Edits to a minibinder for a Hydrogenophaga endopeptidase

The target is an endopeptidase from an unclassified Hydrogenophaga, and the sequence shown may be one domain of it.

Target sequence: MDFFTNSEQRQAAEEQARELAAEVADLRWVMSDQRGRRFVWRQLAVAGIYRPSYTGDDRTIFNEGQRNVGLHLLSAITEHCPDEYLQMLKEHQQ

Starting binder, 91 residues: SMSKEEIQKAIEDLLKELKELYKKLEKEGDPSAEIVKFYIKIAEELKKGKQIYSAKEIVEMNAKLSKKLGVRLELAQVKKRLIMILLEIED

Predicted complex (target, then binder):
């Protein structure tokens, strides 16, 4: 049962929206700087999502968790920072 | 940057991997197979020298699809390779 009134439900939703907007702004700040893009690139690599070869023997719950964190980060970056994502890729072309 | 020959090789290698991924996802009944089929069409046109979408358009389209269908590791990898090829061509 929802504990809140309709006015309180709107206020809670507005607070969640502000929190999300702040999180997006932080992500954009990180991605706007080459040092931030280098850091993010390393985190995606640690998560194992951009490795050139993946053998499939990495099926532990721990490794699935790492990949899921990396995929969630990637999803947020491509949704909110598409230009910065492209810049990051350009910076890491081989 | 990549030479024309290197870009063509990368397109051909990607196309081969996309077709293998399509067969796998179709066999699994995974709706993401349709996304891979779309990437195959893009790669086939690139092989002919025709770019139908920019790198940015692919990123934005994929962001919408990912919210709808979720994210798969194999899709993230092939998407990145396609985008990197497009960036080399657009350079």
């Amino acid at each position: 049962m929802d504990f809140f009134t309709n006015s309180e439900q709107r206020q809670a939703a507005e607070e969640q929206a502000r929190e999300l907007a702040a999180e997006v702004a932080d992500l954009r700040w990180v991605m706007s700087d080459q040092r931030g893009r280098r850091f993010v690139w390393r985190q995606l690599a640690v998560a194992g999502i951009y490795r050139p070869s993946y053998t499939g023997d990495d099926r532990t719950i721990f490794n699935e968790g790492q990949r899921n964190v990396g995929l969630h980060l990637l999803s947020a970056i491509t949704e909110h920072c598409p230009d910065e994502y492209l810049q990051m890729l350009k910076e890491h072309q081989q | 940057s990549m030479s024309k020959e290197e870009i063509q090789k990368a397109i051909e290698d990607l196309l081969k991997e996309l077709k293998e991924l399509y067969k796998k996802l179709e066999k699994e009944g995974d709706p993401s197979a349709e996304i891979v089929k779309f990437y195959i069409k893009i790669a086939e046109e690139l092989k002919k020298g025709k770019q139908i979408y920019s790198a940015k358009e692919i990123v934005e389209m994929n962001a919408k699809l990912s919210k709808k269908l979720g994210v798969r590791l194999e899709l993230a990898q092939v998407k990145k390779r396609l985008i990197m090829i497009l960036l080399e061509i657009e350079d």

Every structure and every binding effect described here is computed; none has been measured.

1. Trial 1 makes one swap in the binder, A to Y at position 55, and it is predicted to be strongly damaging. Position 55 sits in helix 3, where the starting alanine only grazes L86 of the target. With tyrosine there, the model no longer settles on a reliable arrangement of the two proteins, so there are no new contacts to read. A likely reason is size: tyrosine is far bulkier than alanine, and this spot may have little room for it. The starting design remains the current lead.

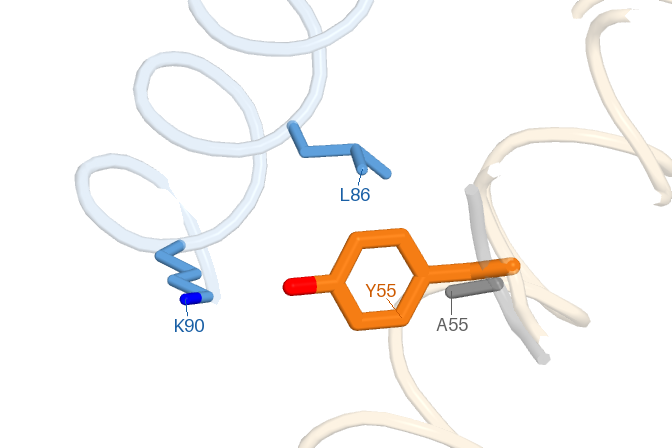
Close-up of A55Y laid onto the earlier design's pose, with the old side chain in gray, the new one in orange, and target residues L86 and K90 in blue. Here and below, any dashes link polar atoms that lie close in one sampled model; a bond that most other predictions lack is treated as absent in the text.

2. Trial 2 pairs K to A at position 67 with L to R at position 87. The modelled interaction gets much weaker, and the lead stays put. In the lead, K67 on helix 3 forms a salt bridge with the target's E79, while L87 on helix 4 rests against L86, L89 and K90. Again the model gives no trustworthy pose for the variant. Alanine cannot replace the lysine's charge, and arginine brings a positive charge close to the target's own K90, so either swap could plausibly hurt. The trial doesn't separate them.

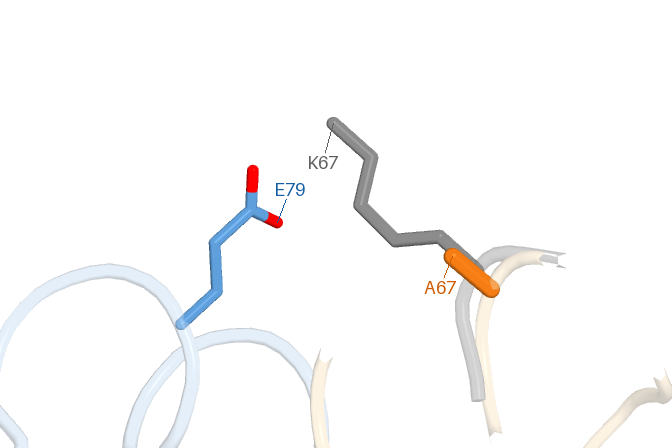
Close-up of K67A laid onto the earlier design's pose, with target residue E79.

3. Trial 3 also changes two helix 4 residues, K to W at position 80 and I to M at position 83. The pair is predicted to be strongly damaging, so neither swap is kept. This one is instructive, because the contacts at the swapped positions look fine. K80 touches only Y50 of the target, whereas W80 reaches W41, Y50 and L89. M83 keeps the contact with L89 that I83 had. The losses are next door: L73 lets go of I49, M84 of L89, and L87 of L86. Perhaps the large tryptophan gains its contacts at its neighbours' expense, but the methionine could share the blame.

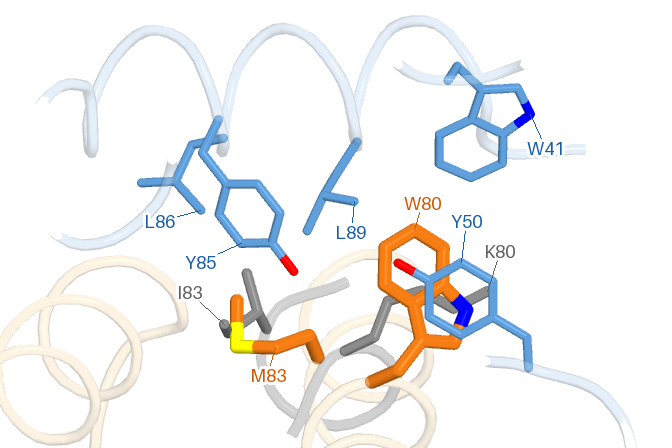
Close-up of K80W and I83M, with target residues W41, Y50, Y85, L86 and L89.

4. Trial 4 combines K to N at position 56 with I to E at position 83. The pair is predicted to be tolerated, with no real change from the lead, and it isn't carried forward. K56, on helix 3, has a salt bridge with the target's D83 and also touches L86. N56 keeps the L86 contact and replaces the salt bridge with a hydrogen bond to D83. At position 83, isoleucine meets L89; glutamate still does, and adds contact and a hydrogen bond with Y85. Elsewhere, A55 now rests on L86, and the backbone of M84 hydrogen-bonds to Q93. A lost charge pair and some new polar contacts may roughly cancel.

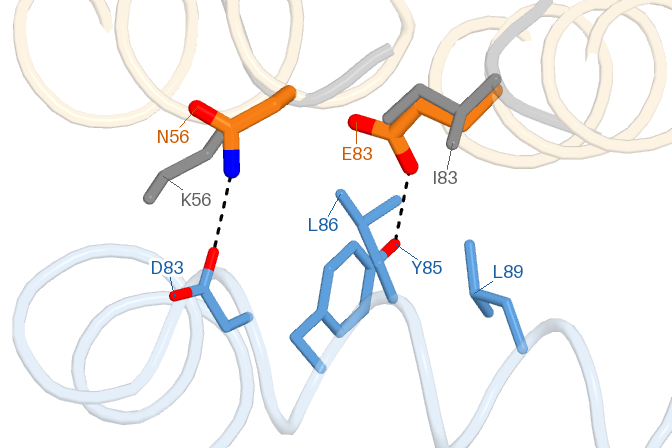
Close-up of I83E and K56N, with target residues D83, Y85, L86 and L89.

5. Trial 5 joins E to K at position 20 with A to P at position 76, and the outcome is strongly damaging by prediction. The lead is unchanged. Position 20, on helix 1, has no lasting contact with the target before or after. Position 76, on helix 4, starts as an alanine that brushes Y50, L71 and L74. P76 touches I49 and L71, but the whole pose shifts: V71 loses L71 and L73 loses I49, while Q77 picks up Y50. Proline fits poorly inside a helix, which makes it the likelier culprit, though the pair was only tested together.

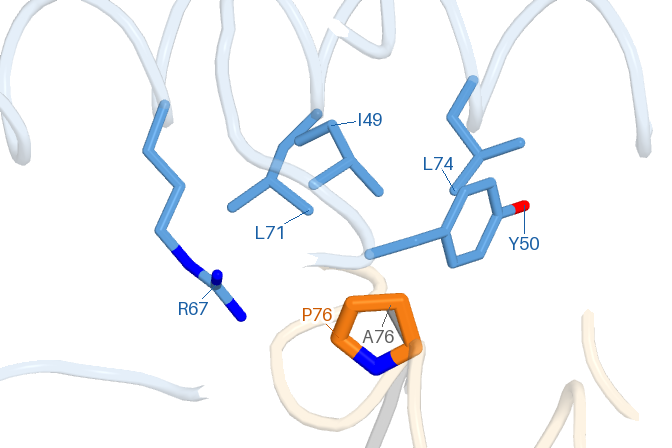
Close-up of A76P, with target residues I49, Y50, R67, L71 and L74.

6. Trial 6 takes K to H at position 56 together with A to V at position 76. The modelled interaction holds about level, and the current lead stays as it is. H56 trades the lysine's salt bridge with the target's D83 for a hydrogen bond, and still touches L86. V76 makes fuller contact with Y50 and L74 than the alanine did. Against that, E88 at the far end of helix 4 gives up its hydrogen bond to Q93. The modest extra bulk of valine may offset what is lost, but a level result for a pair can't show what each swap does.

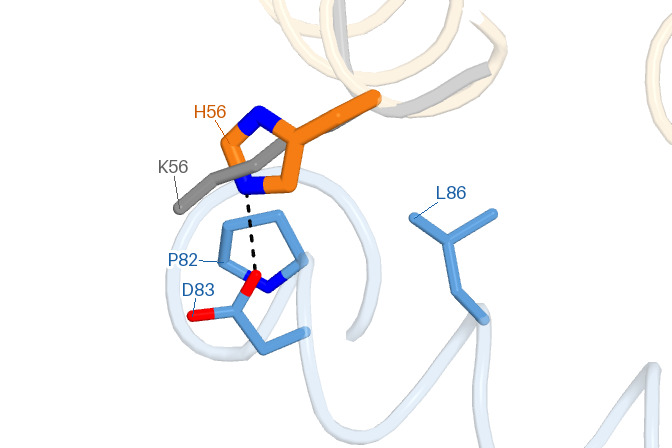
Close-up of K56H, with target residues P82, D83 and L86.

7. Trial 7 is a single swap, L to H at position 73, at the start of helix 4. It is predicted to be tolerated, and the lead stands. L73 touches the target's I49 and R67. H73 keeps R67, drops I49 and finds L71 instead. Around it, Q77 loses its hydrogen bond to the backbone of I49, while the backbone of M84 gains one to Q93. Histidine is more polar than leucine but still has a sizeable ring, which may be enough to keep this patch covered.

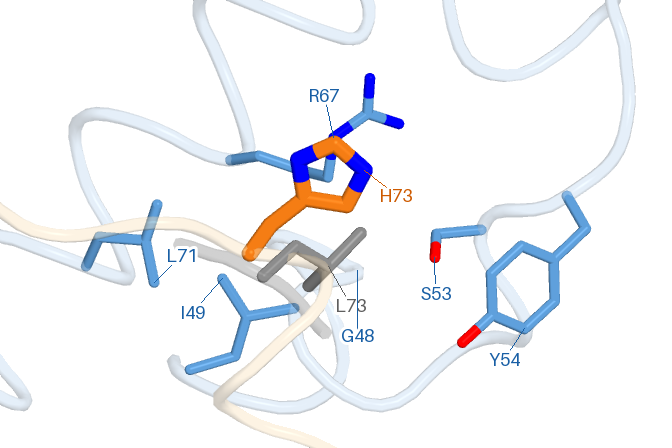
Close-up of L73H, with target residues G48, I49, S53, Y54, R67 and L71.

8. In trial 8, Q becomes R at position 77, one helical turn further along. The prediction is no meaningful change, so the glutamine stays. Q77 hydrogen-bonds to the backbone of the target's I49. R77 does the same and extends the pattern to the backbones of G48 and R51, all in the target loop that runs from G48 to Y54. On contacts alone one might expect a gain. The contacts don't explain why none appears, though a positive charge close to the target's R51 could be a cost.

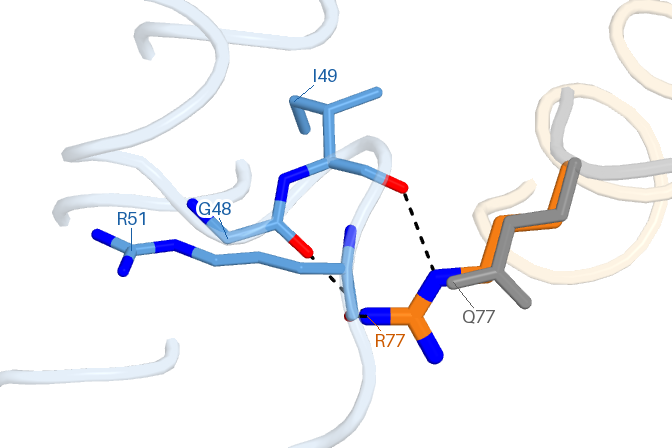
Close-up of Q77R, with target residues G48, I49 and R51.

9. Trial 9 swaps two neighbours on helix 3, A to I at position 55 and K to R at position 56. The modelled interaction gets plainly weaker, and the lead is kept. I55 makes firmer contact with the target's L86 than the alanine did. R56 preserves the salt bridge with D83 but touches P82 rather than L86. Meanwhile L87 loses L86, and E88 loses its hydrogen bond to Q93. The charge at position 56 is intact, so charge loss isn't the explanation. The added bulk at position 55 may be crowding L87 away from L86, but arginine's part is unknown.

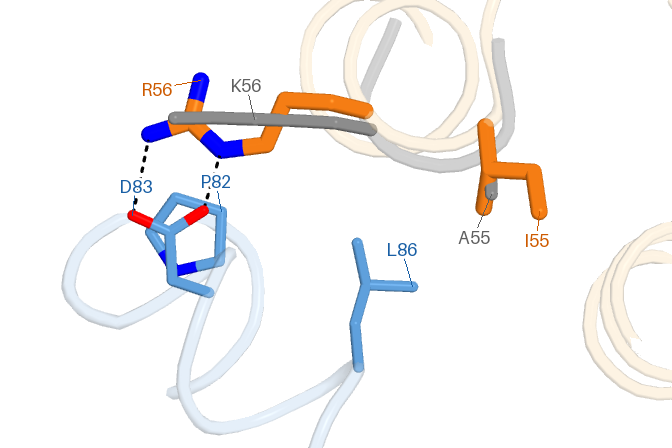
Close-up of K56R and A55I, with target residues P82, D83 and L86.

10. Trial 10 returns to position 73 with L to I, and the swap is predicted to be tolerated. The current lead is still the starting design. I73 touches the same two target residues as the leucine, I49 and R67. The one recorded loss is the hydrogen bond from E88 to Q93. Leucine and isoleucine are the same size and equally greasy, differing only in where they branch, so a level result is easy to accept.

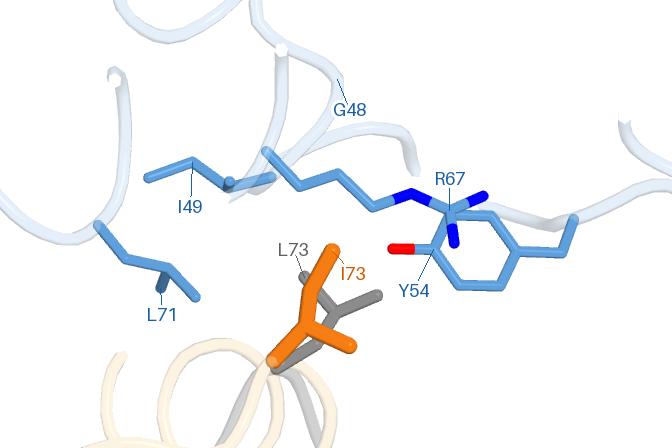
Close-up of L73I, with target residues G48, I49, Y54, R67 and L71.

11. Trial 11 puts larger greasy residues at two alanine positions, A to V at 55 and A to L at 76. It is predicted to be strongly damaging, and both alanines stay. V55 settles on the target's L86, L76 on L71 and L74, and E60 newly touches P82. Only one contact is listed as lost, L87 with L86. So the contact list gets longer while the prediction gets much worse. Crowding is a fair guess, since both swaps add bulk, but the contacts don't prove it.

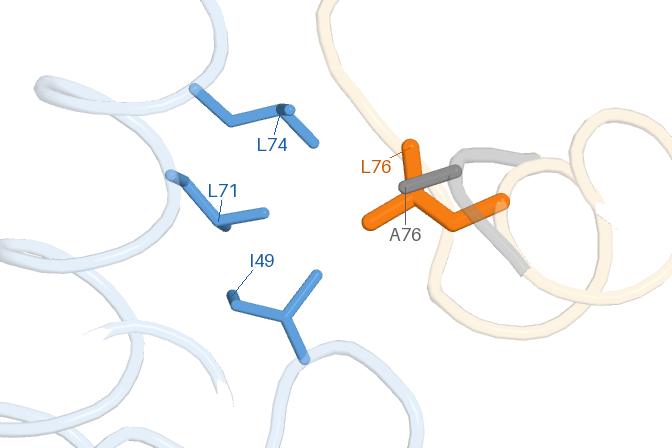
Close-up of A76L, with target residues I49, L71 and L74.

12. Trial 12 tests V to L at position 71, in the loop just before helix 4. The computed outcome is about even, so the valine remains. V71 meets the target's L71; the longer leucine meets L71, H72 and S75. Those extra contacts bring no predicted benefit, and the contacts themselves don't say why.

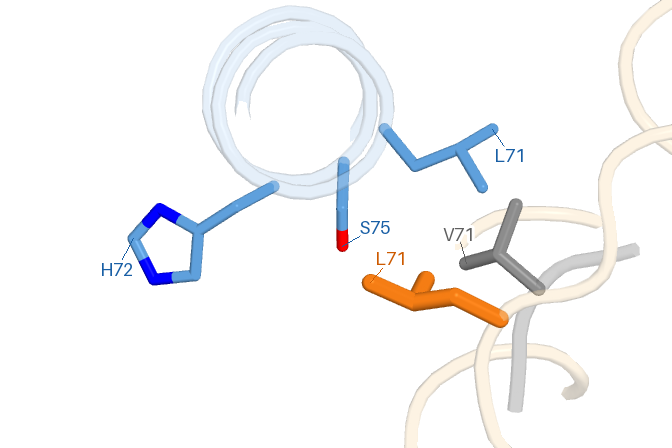
Close-up of V71L, with target residues L71, H72 and S75.

13. Trial 13 pairs E to K at position 20 with K to T at position 79. This pair is predicted to be advantageous, and both swaps are carried forward into a new current lead. K20, on helix 1, has no lasting contact with the target, just like the glutamate before it. K79, on helix 4, skims L74, T78 and Y85; the shorter T79 loses even that. The gain therefore can't be read from direct contacts. It might come from a change in the binder's overall charge or from its own packing, but that is a guess, and the credit belongs to the pair.

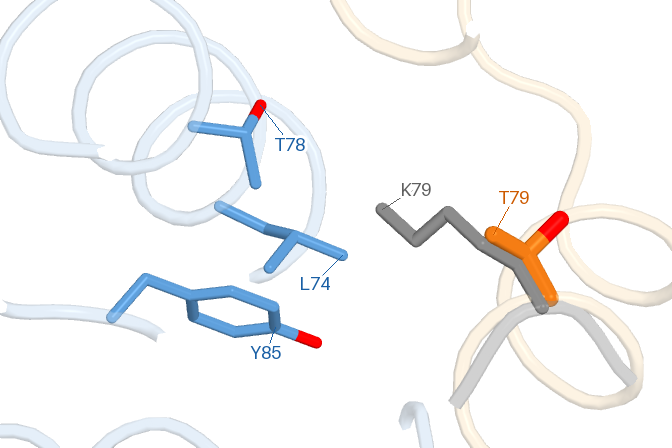
Close-up of K79T, with target residues L74, T78 and Y85.

14. Trial 14 starts from that lead and makes one swap, K to F at position 80. The modelled interaction gets stronger again, and F80 joins K20 and T79 in the current lead. The lysine touches Y50 and L89 of the target. The phenylalanine touches both and adds W41 and I49. A flat, greasy ring suits this aromatic and greasy patch better than a charged chain, which is a reasonable explanation for the gain. There is a change further off too: E17 on helix 1 now contacts S53 and hydrogen-bonds to both its side chain and its backbone. Q77 gives up its hydrogen bond to the backbone of I49.

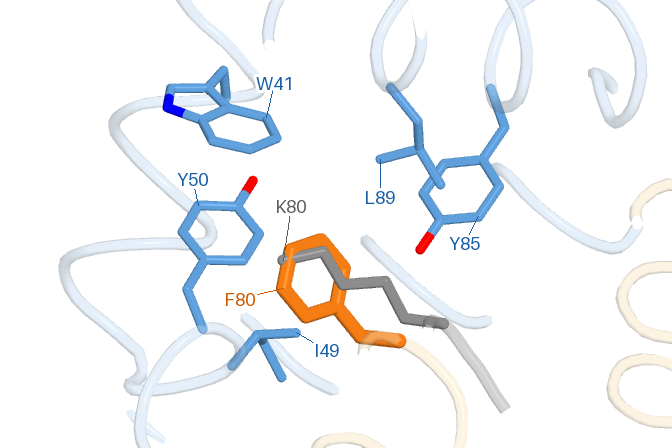
Close-up of K80F, with target residues W41, I49, Y50, Y85 and L89.

15. Trial 15 pairs E to Q at position 17 with Q to W at position 77, and is predicted to be damaging. The lead holds. E17 touches P52, S53 and Y54 and hydrogen-bonds to S53; Q17 has no lasting contact at all. Q77 now hydrogen-bonds to the backbones of G48 and R51 and also touches I49 and S53. W77 keeps only Y50 and R51, with no hydrogen bonds, and E74 loses S53. Tryptophan is large and can't replace glutamine's polar pattern, but the loss at position 17 may matter just as much.

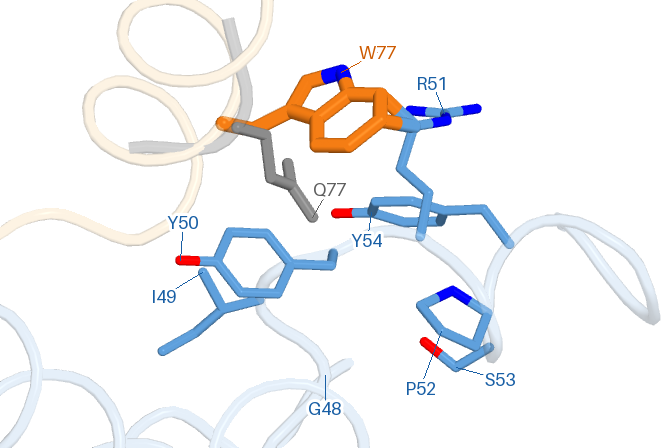
Close-up of Q77W, with target residues G48, I49, Y50, R51, P52, S53 and Y54.

16. Trial 16 changes helix 4 twice, A to D at position 76 and L to M at position 87. The pair is predicted to be damaging, and neither is kept. M87 touches L86, L89 and K90, exactly as the leucine does. D76 sits against L71 and L74, two greasy target residues that offer a negative charge little, which may be part of the problem. A63 gains E79, but E17 loses its contact and hydrogen bonds with S53.

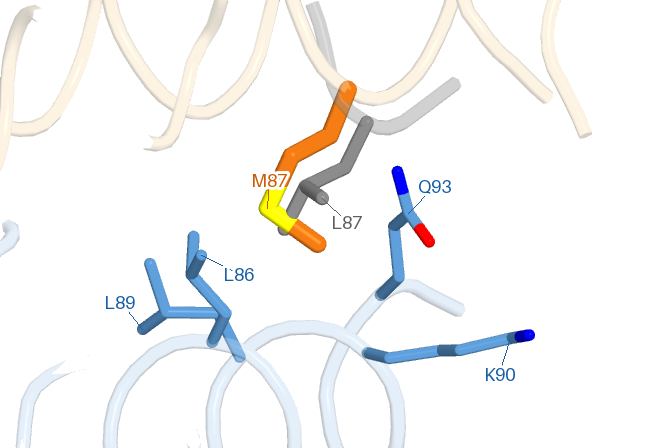
Close-up of L87M, with target residues L86, L89, K90 and Q93.

17. Trial 17 is a small swap, A to S at position 63 on helix 3. It is predicted to be tolerated, with the lead unchanged. Both residues touch the target's T78, and nothing else is recorded as moving. Serine is barely larger than alanine, and its hydroxyl finds no listed hydrogen bond here, so little change is what the chemistry suggests.

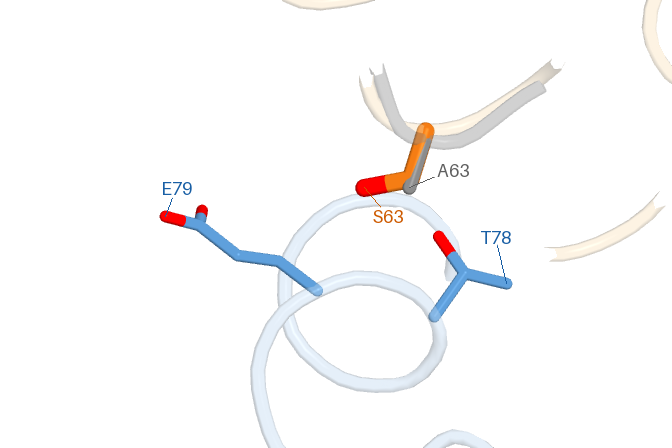
Close-up of A63S, with target residues T78 and E79.

18. Trial 18 goes back to position 73, now with L to A, and the modelled interaction gets weaker. The leucine stays. In this lead L73 touches I49, R67 and L71, and A73 reaches only R67. E17 also loses its contact and hydrogen bonds with S53. Alanine is probably too short to cover the patch that leucine, isoleucine and histidine can all reach at least in part.

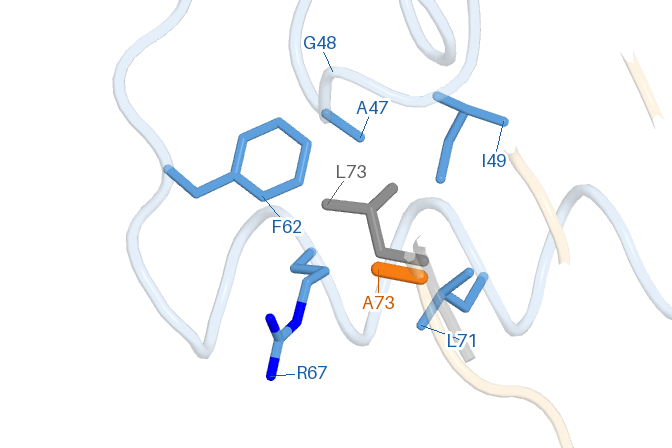
Close-up of L73A, with target residues A47, G48, I49, F62, R67 and L71.

The best design overall is therefore the lead from trial 14, carrying E20K, K79T and K80F. It is predicted to be far better than the start.

Final binder: SMSKEEIQKAIEDLLKELKKLYKKLEKEGDPSAEIVKFYIKIAEELKKGKQIYSAKEIVEMNAKLSKKLGVRLELAQVTFRLIMILLEIED

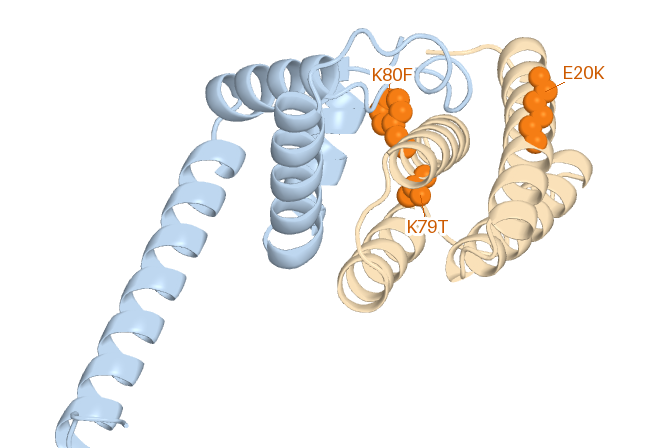
The whole final complex, with the target in pale blue, the binder in pale orange, and the side chains that differ from the start as orange spheres.

What does this target want from a binder? The predictions favor a greasy face on helix 4. Position 80 wants an aromatic ring against W41, I49, Y50 and L89: phenylalanine helps by itself, while tryptophan was tried only alongside I83M, in a pair that did badly. Position 73 wants a side chain with some reach. Leucine, isoleucine and histidine all serve, and alanine falls short. Leucine at 87 is worth keeping, though both of its replacements were tested in pairs.

Around that face, polar residues look useful. Glutamine at 77 suits the loop backbone and arginine is tolerated. Glutamate at 17 meets S53, and that contact is missing in all three weaker variants of the last lead. On helix 3, K67 pairs with E79 and K56 with D83, although asparagine and histidine at 56 were tolerated in their pairs.

What to avoid is mostly bulk in tight places. Every larger residue tried at 55 did worse, though only tyrosine was tested alone. At 76, proline, leucine and aspartate all appear in weaker pairs, and valine in a level one. The gain from E20K with K79T remains unexplained. And a longer contact list is no promise of a better prediction, as trials 3 and 11 show.